Side-chain replacements in a minibinder against a PaaI family thioesterase

The target is a PaaI family thioesterase from Eubacteriales.

Target sequence: MDYEKFKDYFNRKSNFSRSNGITVVKIDRGYAEVETTIEESSLNNMGSLHGGVFYTLADTAAGAASMSYGITSVTLDASVTYIKPGICGKIKAIAKEVSRGRKIGVYDVSIRDENEQLLAKCRFTMYIVGKKIEI

Starting binder sequence: GLVDPENRLTDAELDEQAAEVLALMRAKVPGYDGLSFKQTRKFVRMLDDEGADVIALVRKATPATLNYMIEDIRALNR

A model of the two together, with the target as the first chain:
Amino acid sequence: MDYEKFKDYFNRKSNFSRSNGITVVKIDRGYAEVETTIEESSLNNMGSLHGGVFYTLADTAAGAASMSYGITSVTLDASVTYIKPGICGKIKAIAKEVSRGRKIGVYDVSIRDENEQLLAKCRFTMYIVGKKIEI
Amino acid sequence: GLVDPENRLTDAELDEQAAEVLALMRAKVPGYDGLSFKQTRKFVRMLDDEGADVIALVRKATPATLNYMIEDIRALNR
Repeated sequence: MDYEKFKDYFNRKSNFSRSNGITVVKIDRGYAEVETTIEESSLNNMGSLHGGVFYTLADTAAGAASMSYGITSVTLDASVTYIKPGICGKIKAIAKEVSRGRKIGVYDVSIRDENEQLLAKCRFTMYIVGKKIEI
Repeated sequence: GLVDPENRLTDAELDEQAAEVLALMRAKVPGYDGLSFKQTRKFVRMLDDEGADVIALVRKATPATLNYMIEDIRALNR
């Protein structure tokens, strides 16, 4: 797999992530780094980053990591623990593969700010659909 | 301590989980038209060997995901 080409493909095809300012900045086998910058339009009523943005960032990272094998997958289940509020600046989600079989992949995602503070921790269970990704 | 050599479902547990998967598919999938018990049992074994809590996943899955699972079950050979 040419991970730079796959990264560019993934970013072009992820319309929802792109419309939310989310960019995959690195893909490797079972691994992805995804970034966004906190914008005023993404804040909740309390002035911190909307929980849905945390989830979307993490889901994008888990998706990129699981599909780095060139095979489609879908999110079957996910848990998110919100640890600290996101206030401003750049945040990064890092997805790391915990396990991968023929049909089930498990990914841990940690979201940190520019000061390396942990903002959210996630676990994603991916169902591997088996369709080849054409790029 | 020693590493336990086996955490697999027993044959009885496989039968029970396969029956429950069939019941959940019937309840959750629009237009469900049945699945082979033998193929469903093999699917449960496959996912259990990958460390999945099969019943929990089937309960949580959307109908779209369940349809992918049905396709996979029907593709398993005897």

None of these binders has been made or assayed; all structures and effects on binding are computed predictions.

(1) The predicted effect of A56D with L57K is to strengthen binding. Binder Leu57 rests against target Leu76; lysine keeps that contact, reaches target Thr125 and Asp77, and forms a salt bridge with the latter. Binder Ala56 has no stable contact, and Asp56 puts a like charge near target Asp77. The salt bridge is therefore the likelier benefit, although neither replacement is isolated. This variant becomes the parent, the design on which further replacements are made.

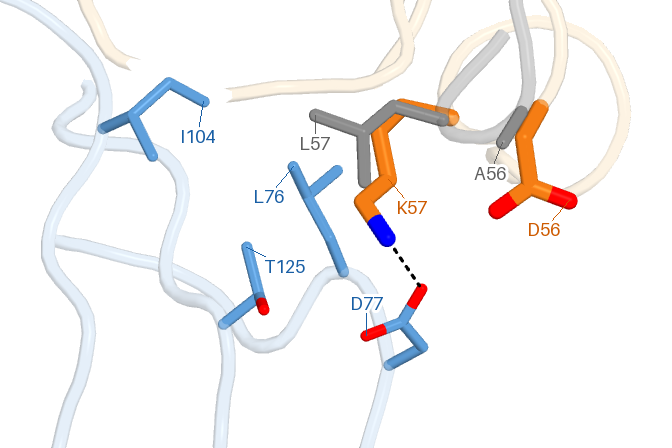
L57K and A56D near target Leu76, Asp77, Ile104 and Thr125, with old side chains gray, new ones orange and target residues blue. Only one of the repeated predictions is pictured each time, with dashes for its possible hydrogen bonds; the text counts only contacts that most of the models share.

(2) Next to the parent, the F43L variant is predicted to bind far worse. Binder Phe43 lies against target Tyr127, which leucine only grazes. Neighboring contacts rearrange, and binder Lys60 loses its salt bridge to target Asp77. An aromatic ring at position 43 seems to suit Tyr127 better than a smaller, branched side chain. The parent is kept.

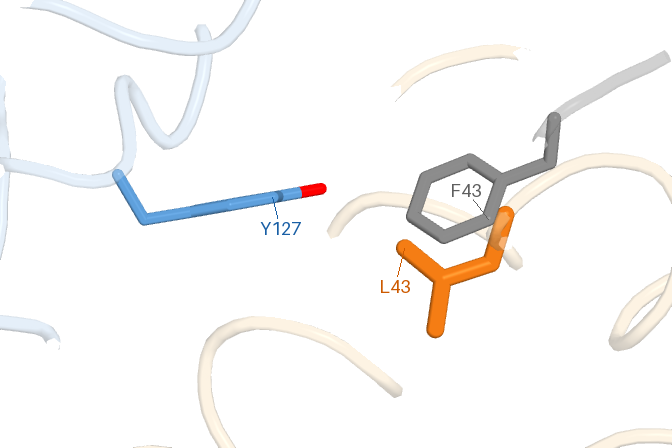
F43L beside target Tyr127.

(3) With L2I, Y68F and D72F in place, modelled engagement of the target is far poorer than the parent's, and the binder cannot be placed reliably. In the parent, binder Leu2 contacts target Ser99, and binder Tyr68 contacts target Val129. Binder Asp72 forms a salt bridge with target Lys103 and a hydrogen bond with target Tyr127. Phenylalanine can make neither bond, a plausible cause of the decline. All three replacements are dropped.

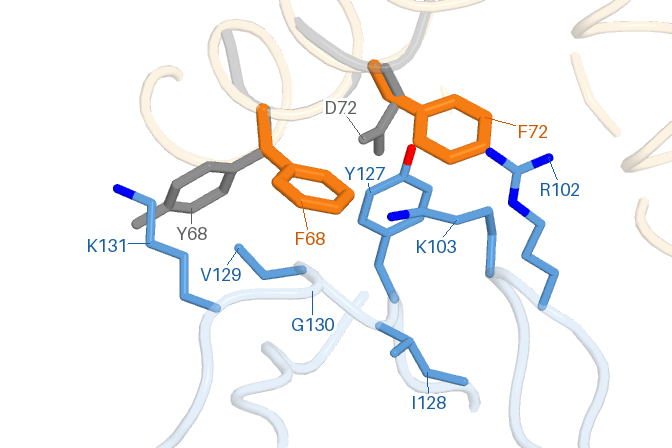
Y68F and D72F, laid onto the parent's pose, near target Lys103, Tyr127 and Val129.

(4) The variant carrying E50N, Y68M and M69L is predicted to bind much more loosely, in an uncertain position. Binder Glu50 hydrogen-bonds to the backbone of target Arg102, Lys103 and Ile104, and the shorter, neutral asparagine may be unable to do so. The side chains with which binder Tyr68 and Met69 meet target Val129 and Tyr127 also change, so the cause is unresolved. The parent stands.

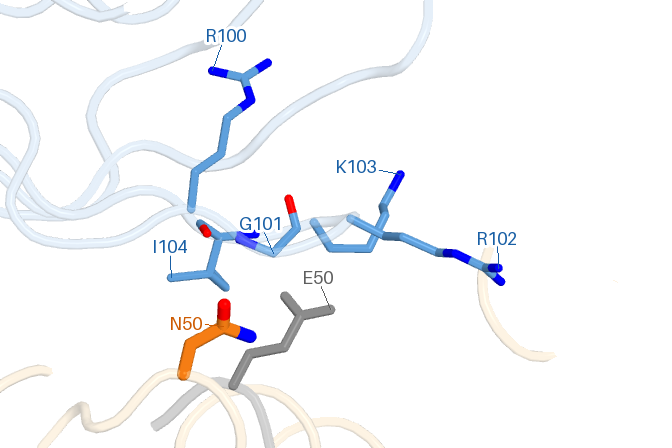
E50N beside target residues Arg100 to Ile104.

(5) L2R, M46F and E50M together appear to impair predicted binding severely, leaving no dependable arrangement. Methionine has roughly the reach of binder Glu50 but lacks the carboxylate that engages the target backbone. A rigid ring also replaces binder Met46 against target Arg102 and Lys103, and a charge replaces binder Leu2 beside target Ser99. None is retained.

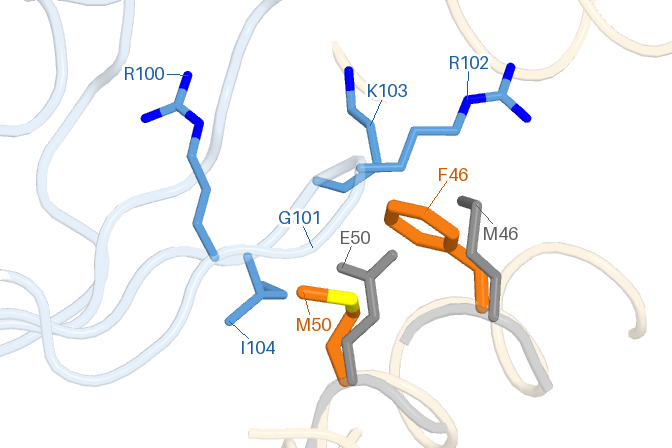
E50M and M46F, laid onto the parent's pose, near target Gly101 to Ile104.

(6) The combination of E50Y, K57L and Y68Q is computed to be strongly affinity-reducing, and its docking is unclear. It removes the binder's carboxylate at the target's Gly101–Lys103 loop, its salt bridge from position 57 to target Asp77, and its ring against target Val129. Since the starting binder tolerates Leu57, the other two replacements are the stronger suspects. The variant is discarded.

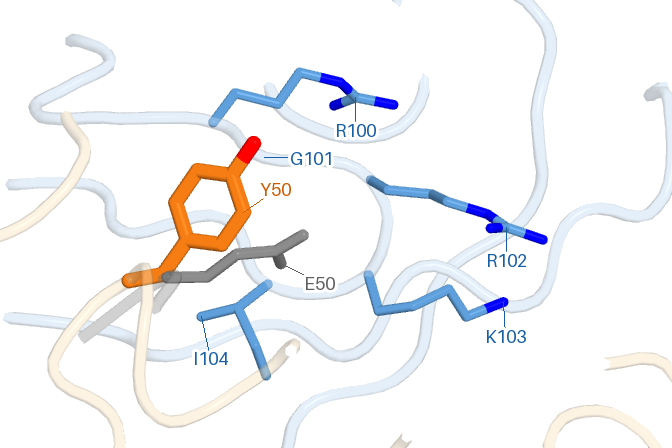
E50Y, laid onto the parent's pose, beside target Arg100 to Ile104.

(7) What L2M, T65M and L76E do to predicted binding is weaken it greatly, with no well-defined complex. Binder Leu2 contacts target Ser99, but binder Thr65 only brushes target Val74 and Leu76, and the binder's own Leu76 only brushes target Arg102. These modest contacts do not explain so large a loss. The parent is unchanged.

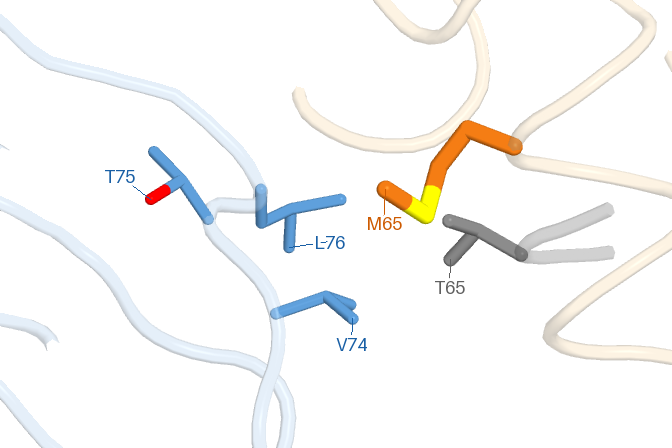
T65M near target Val74, Thr75 and Leu76.

(8) Relative to the parent, the variant with E50I and K57Y is expected to bind much worse, and its orientation is unsettled. Isoleucine cannot supply the side-chain hydrogen bonds of binder Glu50, and tyrosine cannot replace the charge of binder Lys57 at target Asp77. Either loss could contribute, and both replacements are set aside.

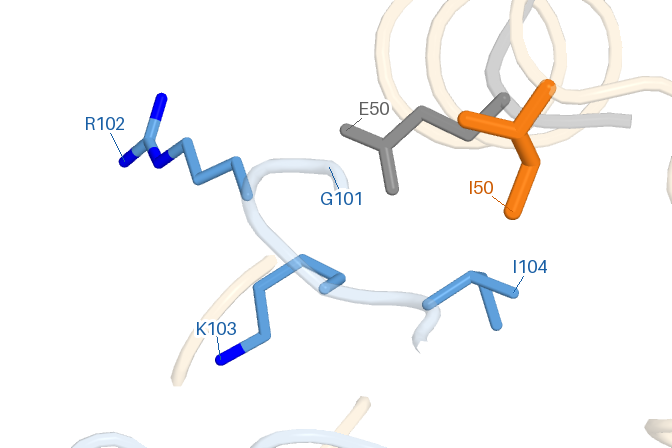
E50I, laid onto the parent's pose, beside target Gly101 to Ile104.

(9) With L76M in the binder, the target is predicted to be engaged about as well as by the parent. Binder Leu76 has a marginal contact with target Arg102, and methionine has no persistent one. Binder Leu47 also loses contact with target Lys103, at little apparent cost. Position 76 seems peripheral, and leucine stays.

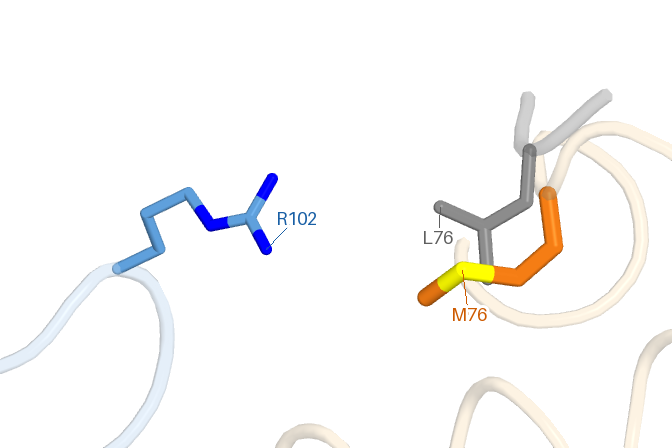
Binder replacement L76M near target Arg102.

(10) T65V gives a binder predicted to be tighter than the parent. Binder Thr65 skims target Val74 and Leu76, whereas valine packs against target Tyr127, and binder Tyr68 gains contacts with target Val74 and Tyr127. Exchanging a hydroxyl for a methyl at nearly constant size probably suits this nonpolar patch. The gain comes although binder Glu50 and Ala52 lose packing against target Ile104 and binder Lys60 loses its salt bridge. This variant becomes the parent.

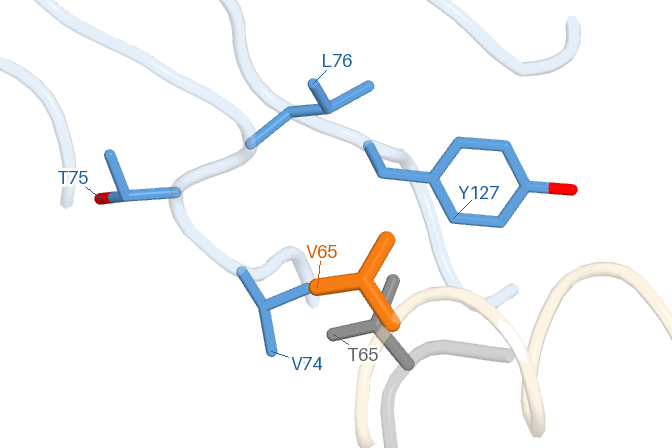
T65V among target Val74, Thr75, Leu76 and Tyr127.

(11) L47K with K57Y appears to impair modelled binding heavily, and no trustworthy placement emerges. Binder Leu47 lies against target Lys103, so lysine here may be repelled. Tyrosine at binder position 57 again removes the charge that pairs with target Asp77. Their effects cannot be separated, and neither is kept.

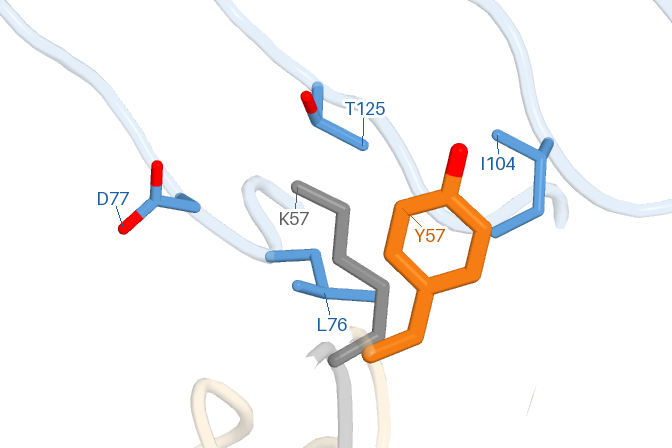
K57Y near target Leu76, Asp77, Ile104 and Thr125.

(12) The set L2E, F43M and D72Q is classed as sharply reducing predicted affinity, with the binder's position in doubt. Binder Leu2 is now only marginally in contact, at target Arg100 and Gly101. Methionine removes the ring of binder Phe43 from target Tyr127, while glutamine lacks the charge that binder Asp72 offers target Lys103. Both losses echo trials 2 and 3. The parent remains.

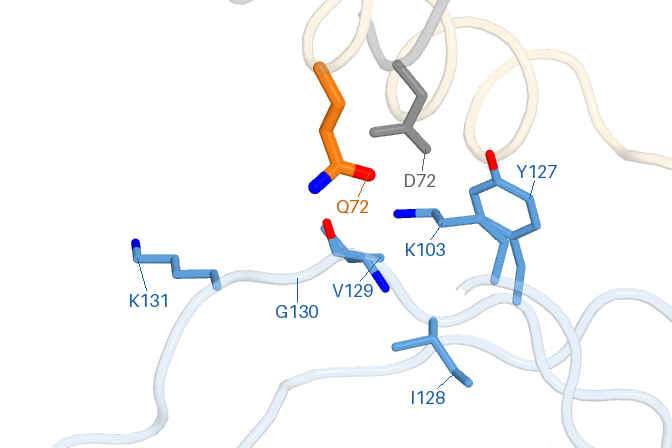
D72Q, laid onto the parent's pose, near target Lys103, Tyr127 and Val129.

(13) The computed effect of M46N, L47F and E50H is to weaken binding markedly, without a credible docked structure. Binder Met46 and Leu47 both rest on target Lys103; one becomes polar and the other bulkier. Histidine is probably a poor substitute for binder Glu50 at the target backbone. The variant is not carried forward.

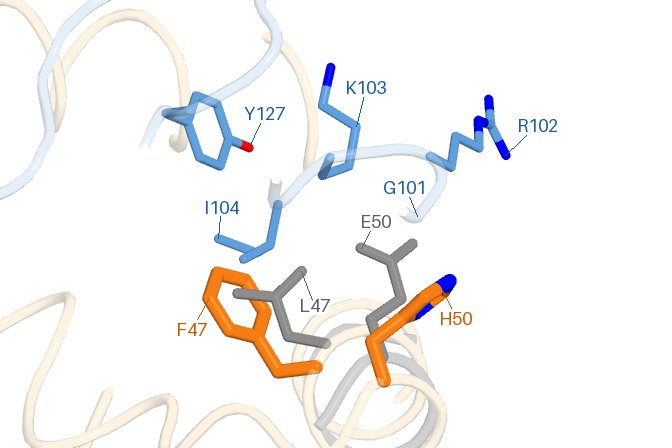
E50H and L47F, laid onto the parent's pose, near target Gly101 to Ile104 and Tyr127.

(14) Compared with the parent, the variant with A19P, F43Y and M46L is predicted to bind better. Binder Tyr43 keeps an aromatic ring and hydrogen-bonds to target Tyr127, where phenylalanine only packs. Binder Leu46 touches target Lys103 more lightly than methionine does, and position 19 has no lasting target contact as either residue. Binder Ala52 regains target Ile104, and binder Asp72 adds packing against target Tyr127. The new hydrogen bond is a plausible but unisolated cause. All three replacements enter the parent.

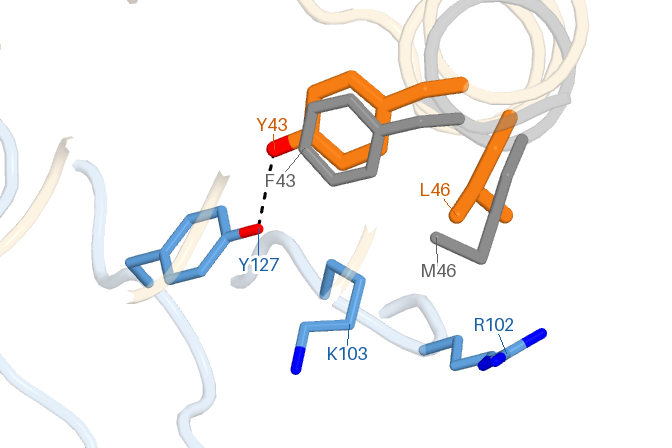
M46L and F43Y near target Arg102, Lys103 and Tyr127.

(15) With Y43F, L46I and L47I in place, predicted engagement is worse than the parent's. Binder position 43 reverts from hydrogen bonding to packing at target Tyr127, and binder Asp72 loses its packing there. Binder Ile46 remains marginal, while binder Ile47 sits more firmly on target Ile104 than leucine does. This supports a role for the Tyr43 hydroxyl, though the β-branched isoleucines may also suit the helix less well. The parent is kept.

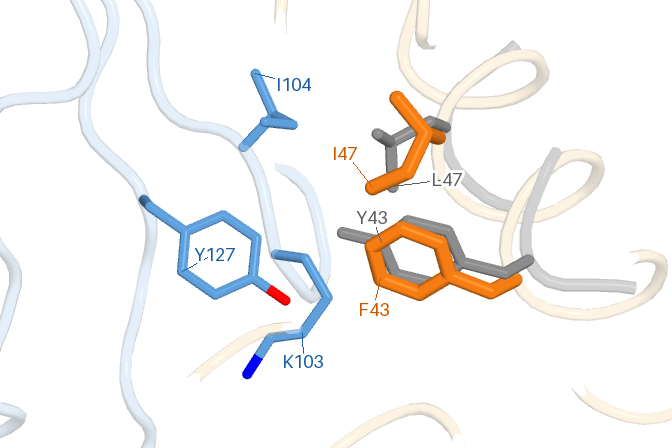
L47I and Y43F near target Lys103, Ile104 and Tyr127.

(16) The L22R variant is expected to be about on par with the parent. Neither leucine nor arginine at this position in the binder's first helix holds a contact with the target, consistent with the neutral result. The replacement is not adopted.

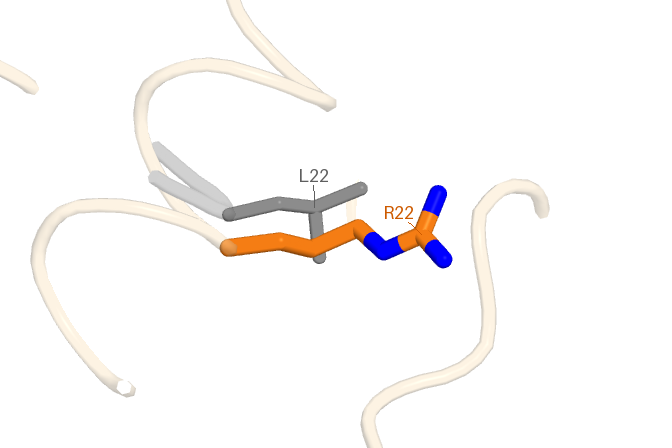
L22R, with no target residue close enough to be drawn.

The best design is that of trial 14, carrying A19P, F43Y, M46L, A56D, L57K and T65V. It is predicted to bind far better than the starting binder, with a confidently modelled interface.

Final binder sequence: GLVDPENRLTDAELDEQAPEVLALMRAKVPGYDGLSFKQTRKYVRLLDDEGADVIDKVRKATPAVLNYMIEDIRALNR

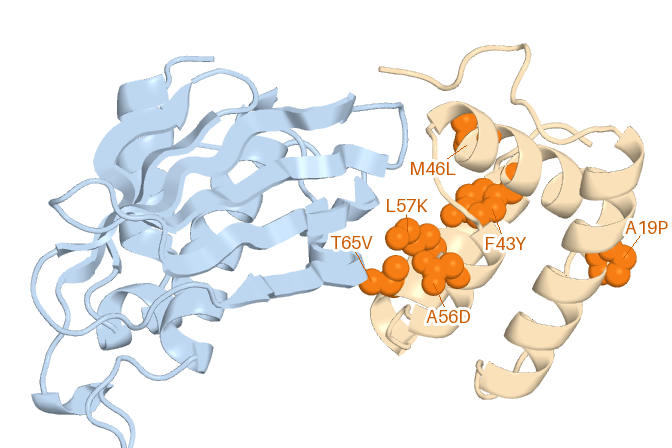
The final complex, with the target pale blue, the binder pale orange and side chains that differ from the start as orange spheres.

The predictions favor a binder that surrounds target Tyr127 and anchors itself with polar groups nearby. On the binder, that means an aromatic residue at 43, preferably tyrosine, a small nonpolar valine at 65, and the bulk of Tyr68 and Met69, which also cover target Val74, Leu76 and Val129. Binder Glu50 supplies a carboxylate to the backbone of target Arg102–Ile104, binder Asp72 links target Lys103 and Tyr127, and binder Lys57 pairs with target Asp77 while packing against target Leu76 and Thr125.

The predictions disfavor losing the ring at binder position 43, the acids at 50 and 72, or the positive charge at 57. Only the first is shown by a single replacement; the others are inferred from combined changes.